Biochemist: How does an antibody grip a patch of loops and helices where charged side chains sit among prolines, small hydrophobic groups and exposed backbone? That is the problem posed by this Dabb family protein from Nocardioides.

The target sequence is: MSNDRVLRHVILFRLHEGADADRALELLRSFRPPGTLKWVIERSVDERKGVVIVEDSTFVDEAALDAFRVSPDHAEAVAFMRDNADWTVGDWWE

The starting antibody Fv, numbered sequentially along each chain, is: VH: QVQLVQSGAEVKKPGASVKVSCKASGYTSPFAEVHWVRQAPGQGLEWMGRIYPDSGITKYAPRLQDRVTMTRDTSTSTVYMELSSLRSEDTAVYYCARQEYSPSGSKFVWGQGTTVTVSS VL: DVVMTQSPLSLPVTLGQPASISCKSSQSFLYAGASTYINWFQQRPGQSPRRLIYKASTRASGVPDRFSGSGSGTDFTLKISRVEAEDVGVYYCMQYFATPSTFGQGTRLEIK

Backbone model:
């Protein structure tokens, strides 16, 4: 009857050499999307392959994640990360 | 079953600050966000900002961001809204509203409101 | 800011008749696989608001089924199929997709 699953949304951002990691953290932390059960932005302890920022989030449903993806409040962070990082996304139902 | 109880009415002079509390009681979820909304006499609703009580993360309405601060005390399940440099146009009823998320739906509860009157 | 424009601002309705309130946004909202992030609130005289509808069309718990919400893009509607005396009050739409969250101006519903 009801959908009990939540949507995990995990991103690993590998920063380009010389990118401002503190600015990246600030921008990603500045907006917690509505509908999140978890919103964690941290710099990875393991830096063997460069500076990595982790976005570890849980959304109550797919609609909340879809809204986040197009939110104007997230746009500055997206622009910065597009210019300063490569990333890989993992999304799965729990 | 969550209930929100706000602090009592306040009368302030221009230039002062006010701090309104909003305590959640009853059955509560850690997955919540709390909004502050005000309503000037005879006017509509104006969103002031929100706070996530578990993390303390805030977002403020741009036109108020220089004067508003939202904080929380997790040990008492209470959030606070402080508005500084008060003006007569800040006279309003101030509401807190709590949204709780779960996979089965969303609950949205309003406090009773706190009247703040700013007059010389 | 996203401007939410309600019409009508004053809505006198005969008891038992339908009522319809429009809310138009200055910006389009996303619909790809998801509902629009529009709330509808009712504020009875002298009371705090209460939520009637969220995600544009989902009725909140405990809200009578005579209330329904619909719409997409920029155009959203709250309908009351049969107005009752307890429905007197001011109705607000709200978008919570973009910061700042914004409300419509309100629609005052009265029994004529």
């Amino acid at each position: 009857m009801s959908n009990d699953r939540v949507l995990r949304h995990v991103i690993l951002f590998r920063l380009h050499e010389g990118a401002d990691a503190d600015r990246a953290l600030e921008l990603l932390r500045s907006f917690r999307p509505p509908g999140t059960l978890k919103w964690v932005i941290e710099r990875s302890v393991d830096e063997r392959k460069g500076v990595v920022i982790v976005e570890d989030s849980t959304f109550v449903d797919e609609a909340a994640l879809d809204a986040f993806r197009v939110s104007p409040d997230h746009a500055e962070a997206v622009a910065f990360m597009r210019d300063n990082a490569d990333w890989t996304v993992g999304d799965w139902w729990e | 079953q969550v209930q929100l109880v706000q602090s009592g009415a306040e009368v302030k002079k221009p230039g002062a600050s006010v701090k309104v509390s909003c305590k959640a009681s009853g059955y509560t979820s850690p997955f919540a966000e709390v909004h502050w909304v005000r309503q000037a006499p005879g006017q509509g609703l104006e969103w002031m900002g929100r706070i996530y009580p578990d993390s303390g993360i805030t977002k403020y309405a741009p036109r108020l961001q220089d004067r508003v601060t939202m904080t929380r005390d997790t040990s008492t399940s209470t959030v606070y809204m402080e508005l500084s440099s008060l003006r007569s146009e800040d006279t309003a009823v101030y509401y807190c509203a709590r949204q709780e998320y779960s996979p089965s739906g969303s609950k949205f509860v309003w406090g009773q409101g706190t009247t703040v009157t700013v007059s010389s | 800011d996203v401007v939410m424009t309600q019409s009508p601002l004053s809505l006198p309705v005969t008891l038992g008749q339908p009522a319809s309130i429009s809310c138009k946004s200055s910006q389009s909202f996303l619909y790809a696989g998801a509902s629009t992030y529009i709330n509808w609130f009712q504020q009875r005289p002298g009371q705090s608001p209460r939520r009637l509808i969220y995600k544009a069309s989902t009725r909140a718990s405990g809200v009578p089924d005579r209330f329904s919400g619909s719409g997409s893009g920029t155009d959203f509607t709250l309908k009351i199929s049969r107005v009752e005396a307890e429905d007197v009050g001011v109705y607000y739409c709200m978008q919570y997709f973009a910061t700042p969250s914004t409300f419509g101006q309100g629609t005052r519903l009265e029994i004529k």

Structural biologist: Every structure and outcome here comes from computational prediction, with no assay behind it.

Biochemist: The first round is light-chain Y96I. What happens?

Structural biologist: The tyrosine only grazes target P34, and the change is predicted to be tolerated. Isoleucine grazes the same proline, while heavy-chain K59 gains contact with target F31. With no advantage, the start remains the parent, the design on which further changes are made.

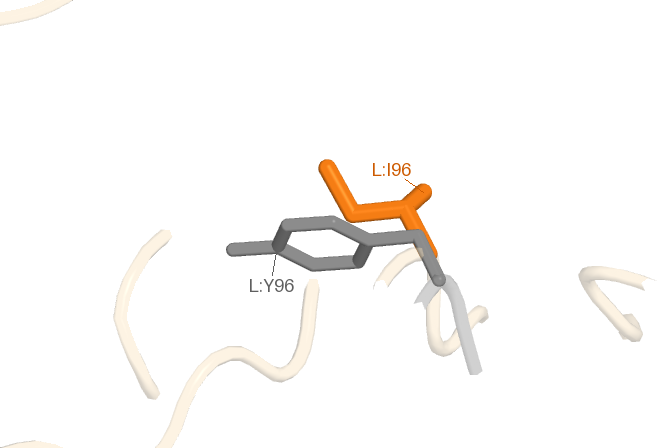
Light-chain Y96I, with the old side chain gray and the new one orange; target residues, blue in close-ups, are too distant to appear here. Here and below, any dashes link polar atoms that lie close in one sampled model; the description keeps to bonds found in a majority of the models.

Biochemist: What about heavy-chain T58N?

Structural biologist: T58 brushes target S30. Predicted affinity is essentially unchanged, so the parent stays. Asparagine makes the same marginal contact, suggesting that neither side chain contributes much.

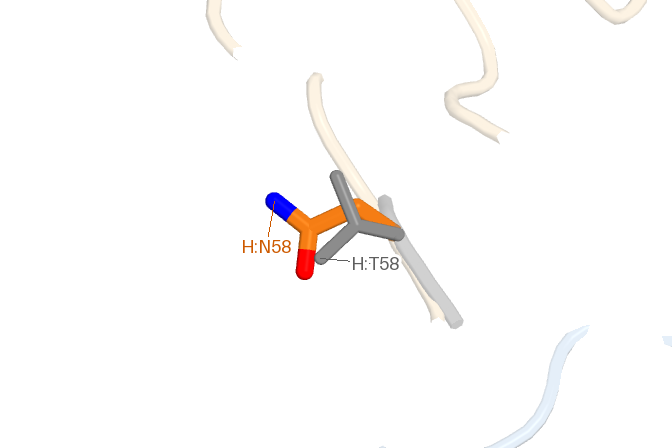
Heavy-chain T58N, with no target residue near enough to draw.

Biochemist: And light-chain A98W?

Structural biologist: The alanine lightly touches target P72 and D73. Tryptophan is disfavored by the calculation, and no reliable pose emerges. There may be too little room for so large a ring.

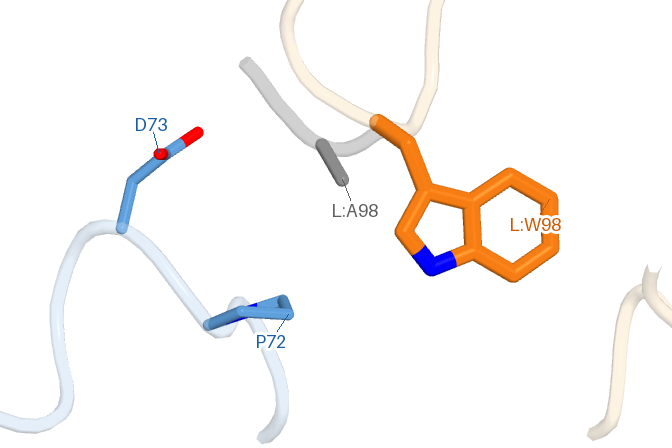
Light-chain A98W beside target P72 and D73.

Biochemist: What does the neighboring change, light-chain T99F, do?

Structural biologist: T99 hydrogen-bonds to target D73 through both backbone and side chain. The variant is predicted to bind far more weakly and cannot be placed with confidence. Phenylalanine removes the hydroxyl and adds nonpolar bulk beside a carboxylate, a likely mismatch.

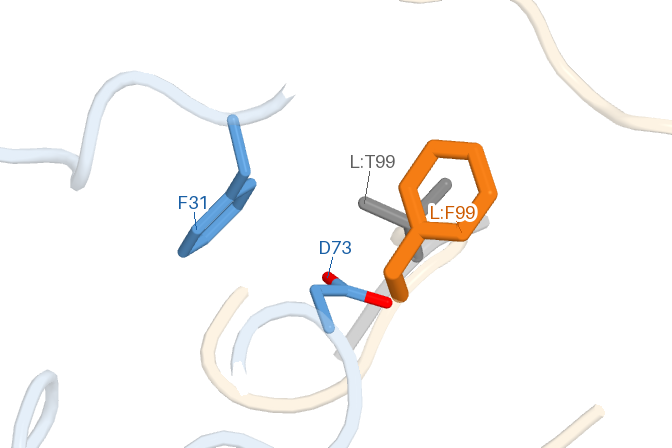
Light-chain T99F overlaid on the parent's pose, with target F31 and D73.

Biochemist: How does heavy-chain D54T + light-chain L30V fare?

Structural biologist: Heavy-chain D54 forms a salt bridge with target R32, while light-chain L30 has no persistent target contact. The pair is predicted to be severely damaging, and the pose is uncertain. Losing the charge partner of target R32 is a plausible cause, but this round cannot separate the two changes.

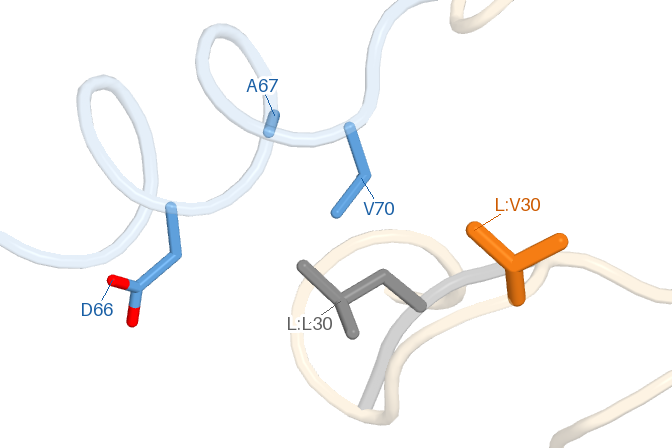
Light-chain L30V overlaid on the parent's pose, with target D66, A67 and V70.

Biochemist: What follows from heavy-chain Y52W?

Structural biologist: Y52 lies against target R32 and hydrogen-bonds to the backbone of target R32 and P33. Predicted affinity is much higher, and this variant becomes the parent. Tryptophan keeps the packing and the R32 backbone bond, though not the P33 bond, and heavy-chain K59 now meets target F31. The broader indole may cover the arginine better; the contacts alone do not explain so large a gain.

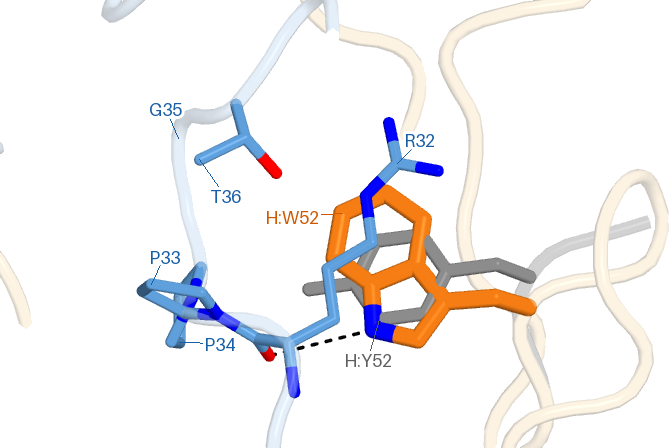
Heavy-chain Y52W with the target loop from R32 to T36.

Biochemist: On that parent, what does heavy-chain F31M do?

Structural biologist: This phenylalanine rests on target L37. The calculation has no real preference, and the parent is kept. Methionine also reaches that leucine, so an aromatic ring seems unnecessary. Light-chain Y37 gains a hydrogen bond to the target P34 backbone, without evident benefit.

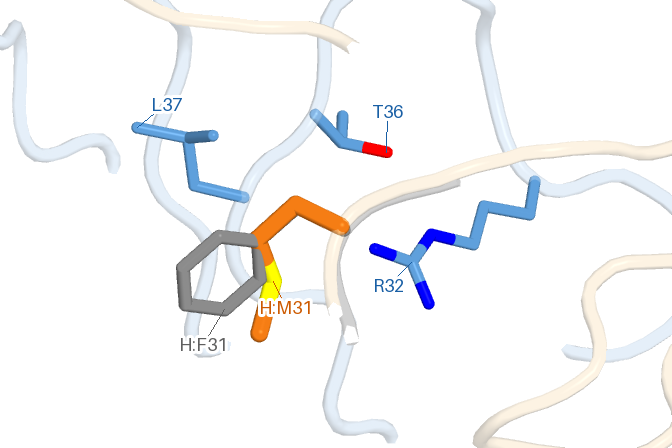
Heavy-chain F31M near target R32, T36 and L37.

Biochemist: And heavy-chain R50I?

Structural biologist: R50 only skims target F31 and R32. The change is predicted to diminish binding. Isoleucine makes no stable target contact, and heavy-chain W52 loses its bond to the target R32 backbone, although heavy-chain K59 gains one to the target S30 backbone. The heavy-chain arginine may help by positioning its neighbors.

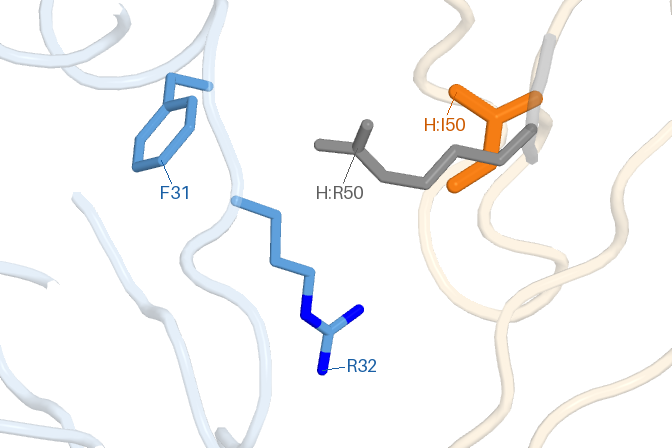
Heavy-chain R50I with target F31 and R32.

Biochemist: What happens with heavy-chain D54E?

Structural biologist: The aspartate pairs with target R32. Glutamate is predicted to be tolerated but is not carried forward. The salt bridge survives, suggesting that the site accepts either length of acidic side chain.

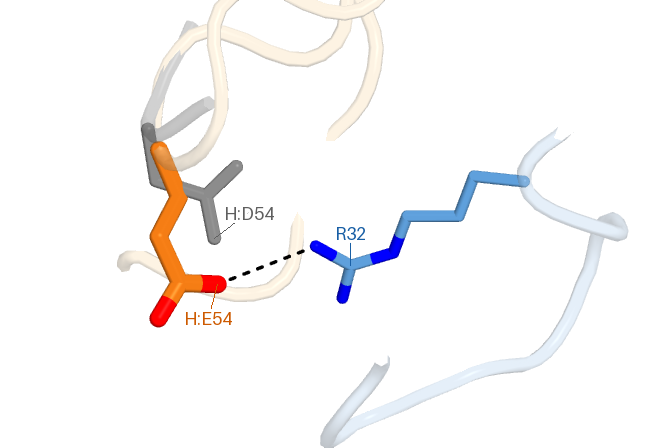
Heavy-chain D54E beside target R32.

Biochemist: How about heavy-chain Y101S?

Structural biologist: The ring sits against target P34 and G35. With serine, predicted affinity is lower. It makes only glancing contact with target L37 and V60. Heavy-chain W52 also loses its bond to the target backbone, and heavy-chain K59 leaves target F31. Serine is probably too small to brace this target loop.

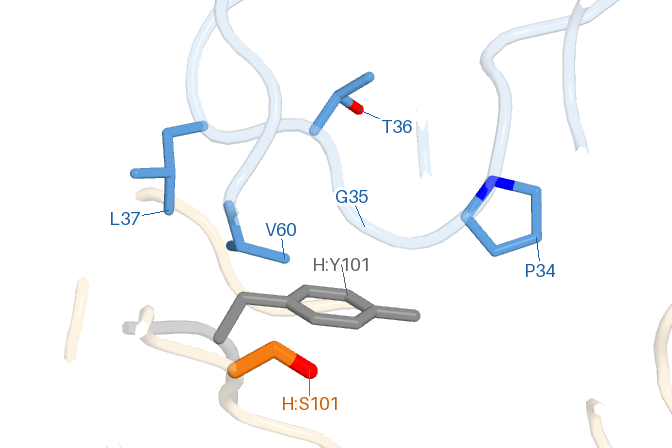
Heavy-chain Y101S with target P34, G35, T36, L37 and V60.

Biochemist: What comes of heavy-chain F31N + light-chain A32S?

Structural biologist: Heavy-chain F31 contacts target L37, and light-chain A32 has no consistent target partner. Together the changes are predicted to be advantageous, and both enter the parent. Asparagine still lies against target L37, and serine has no consistent partner in this round. The contacts do not explain the gain, and neither change can take the credit alone.

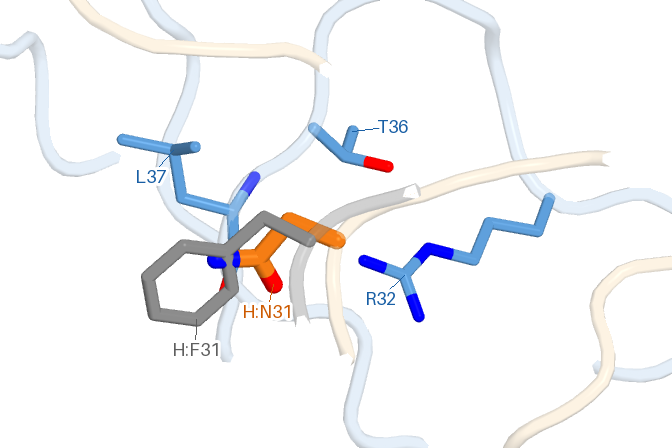
Heavy-chain F31N near target R32, T36 and L37.

Biochemist: And heavy-chain S55D?

Structural biologist: S55 makes no lasting contact with the target. Aspartate is predicted to boost binding and joins the parent. It forms a salt bridge with target R32 alongside heavy-chain D54. Arginine's guanidinium can engage several acceptors, which probably makes the added carboxylate useful.

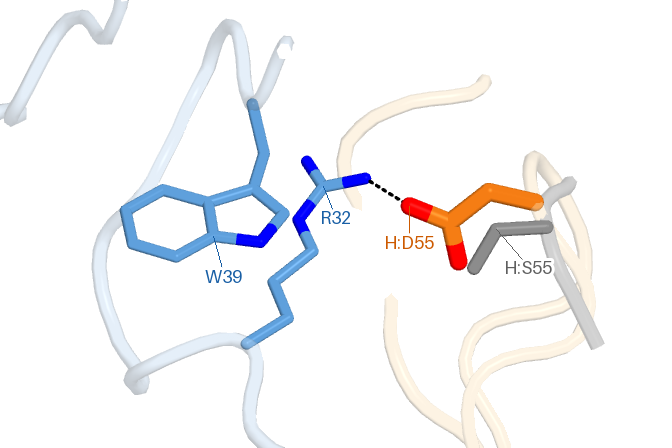
Heavy-chain S55D with target R32 and W39.

Biochemist: What does heavy-chain I57R do?

Structural biologist: In this parent, I57 nestles against target F31 and R32. The change is strongly disfavored by the calculation. Arginine contacts target R32 and W39 and hydrogen-bonds to the W39 backbone. However, heavy-chain W52 loses its bond to the target backbone, heavy-chain K59 loses target F31, and heavy-chain Y101 trades target P34 for V60. A long, positive side chain beside target R32 may unsettle the whole arrangement.

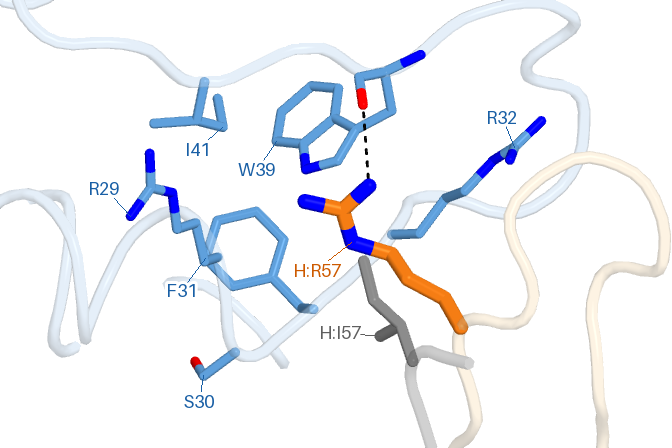
Heavy-chain I57R among target R29, S30, F31, R32, W39 and I41.

Biochemist: How does light-chain Y37W compare?

Structural biologist: Y37 touches target P34 and A67. Predicted affinity stays about level, so the parent keeps tyrosine. Tryptophan retains both contacts and adds target A64, while heavy-chain I57 loses target F31. Those differences may offset each other.

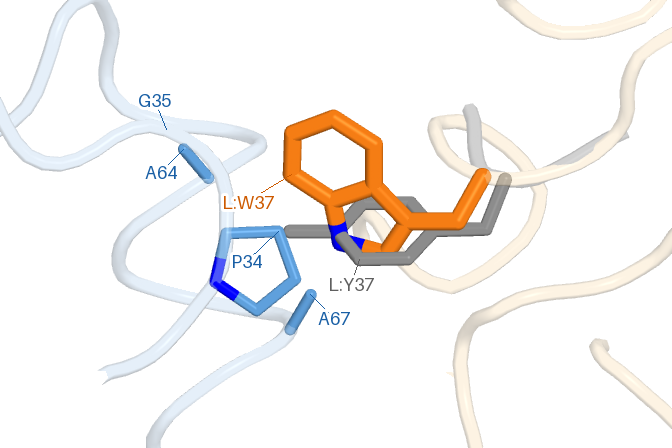
Light-chain Y37W with target P34, G35, A64 and A67.

Biochemist: What about heavy-chain W52A+P103S?

Structural biologist: W52 lies against target R32 and bonds to its backbone, while P103 rests on target D4 and V6. Predicted affinity is far lower, and there is no dependable pose. Removing the indole plausibly contributes, given the Y52W result, but losing the proline could matter too.

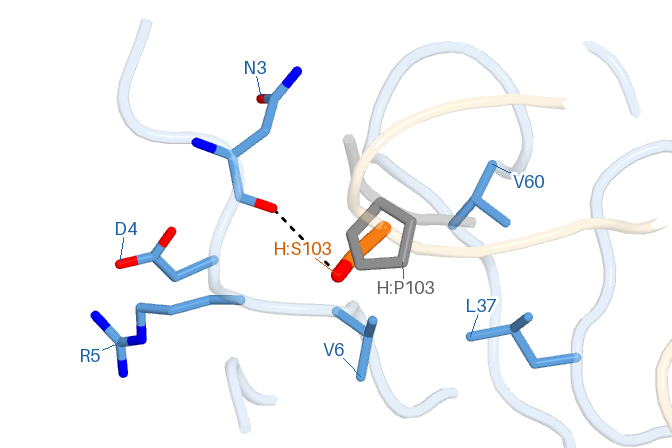
Heavy-chain P103S with target N3, D4, R5, V6, L37 and V60.

Biochemist: And heavy-chain I57L + light-chain Y31F?

Structural biologist: Heavy-chain I57 contacts target F31 and R32, and light-chain Y31 contacts target V70. This variant is predicted to bind more weakly, so the parent stands. Phenylalanine keeps the V70 contact, whereas leucine only brushes target R29, R32 and W39. Isoleucine's branching may fit better, though the lost tyrosine hydroxyl cannot be excluded as a cause.

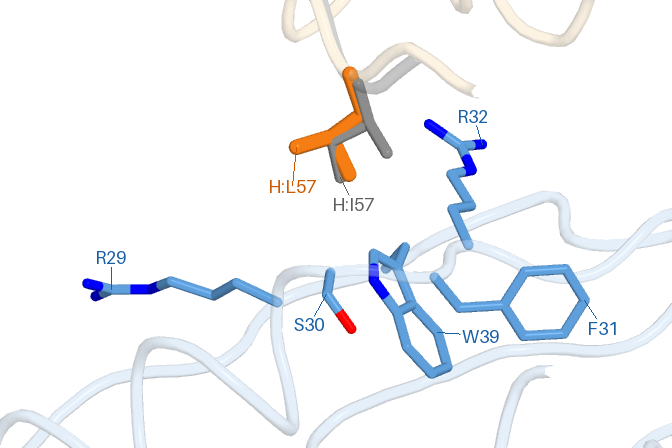
Heavy-chain I57L near target R29, S30, F31, R32 and W39.

Biochemist: Which design ranks highest overall?

Structural biologist: The one carrying heavy-chain F31N+Y52W+S55D and light-chain A32S. It is predicted to bind much more tightly than the start, with a confidently modelled interface. In this model, light-chain S32 also touches and hydrogen-bonds to target D66.

Its sequence is: VH: QVQLVQSGAEVKKPGASVKVSCKASGYTSPNAEVHWVRQAPGQGLEWMGRIWPDDGITKYAPRLQDRVTMTRDTSTSTVYMELSSLRSEDTAVYYCARQEYSPSGSKFVWGQGTTVTVSS VL: DVVMTQSPLSLPVTLGQPASISCKSSQSFLYSGASTYINWFQQRPGQSPRRLIYKASTRASGVPDRFSGSGSGTDFTLKISRVEAEDVGVYYCMQYFATPSTFGQGTRLEIK

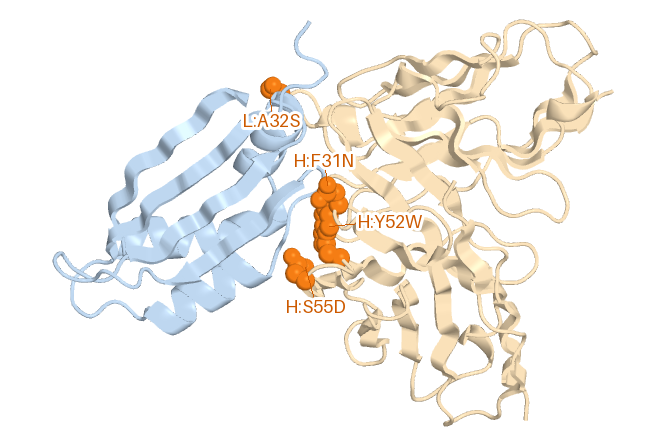
The whole final complex, with the target pale blue, the binder pale orange and side chains that differ from the start as orange spheres.

Biochemist: So what does this target want from a binder?

Structural biologist: The predictions favor surrounding target R32 with heavy-chain residues: tryptophan at 52, either acid at 54, aspartate at 55 and isoleucine at 57, with R50 retained nearby. They also favor the heavy-chain Y101 ring against target P34 and G35, and the small, hydrogen-bonding light-chain T99 at target D73.

The modelled interface further includes heavy-chain P103 against target D4 and V6, light-chain K55 paired with target D61, and light-chain F97 over target A67, V70, S71 and P72, though none is varied alone. Heavy-chain 31 and 58 and light-chain 37 and 96 appear more permissive.

The calculations argue against bulky aromatics at light-chain 98 or 99, arginine at heavy-chain 57, isoleucine at heavy-chain 50 and serine at heavy-chain 101. They also disfavor the paired changes that remove heavy-chain W52, D54 or I57.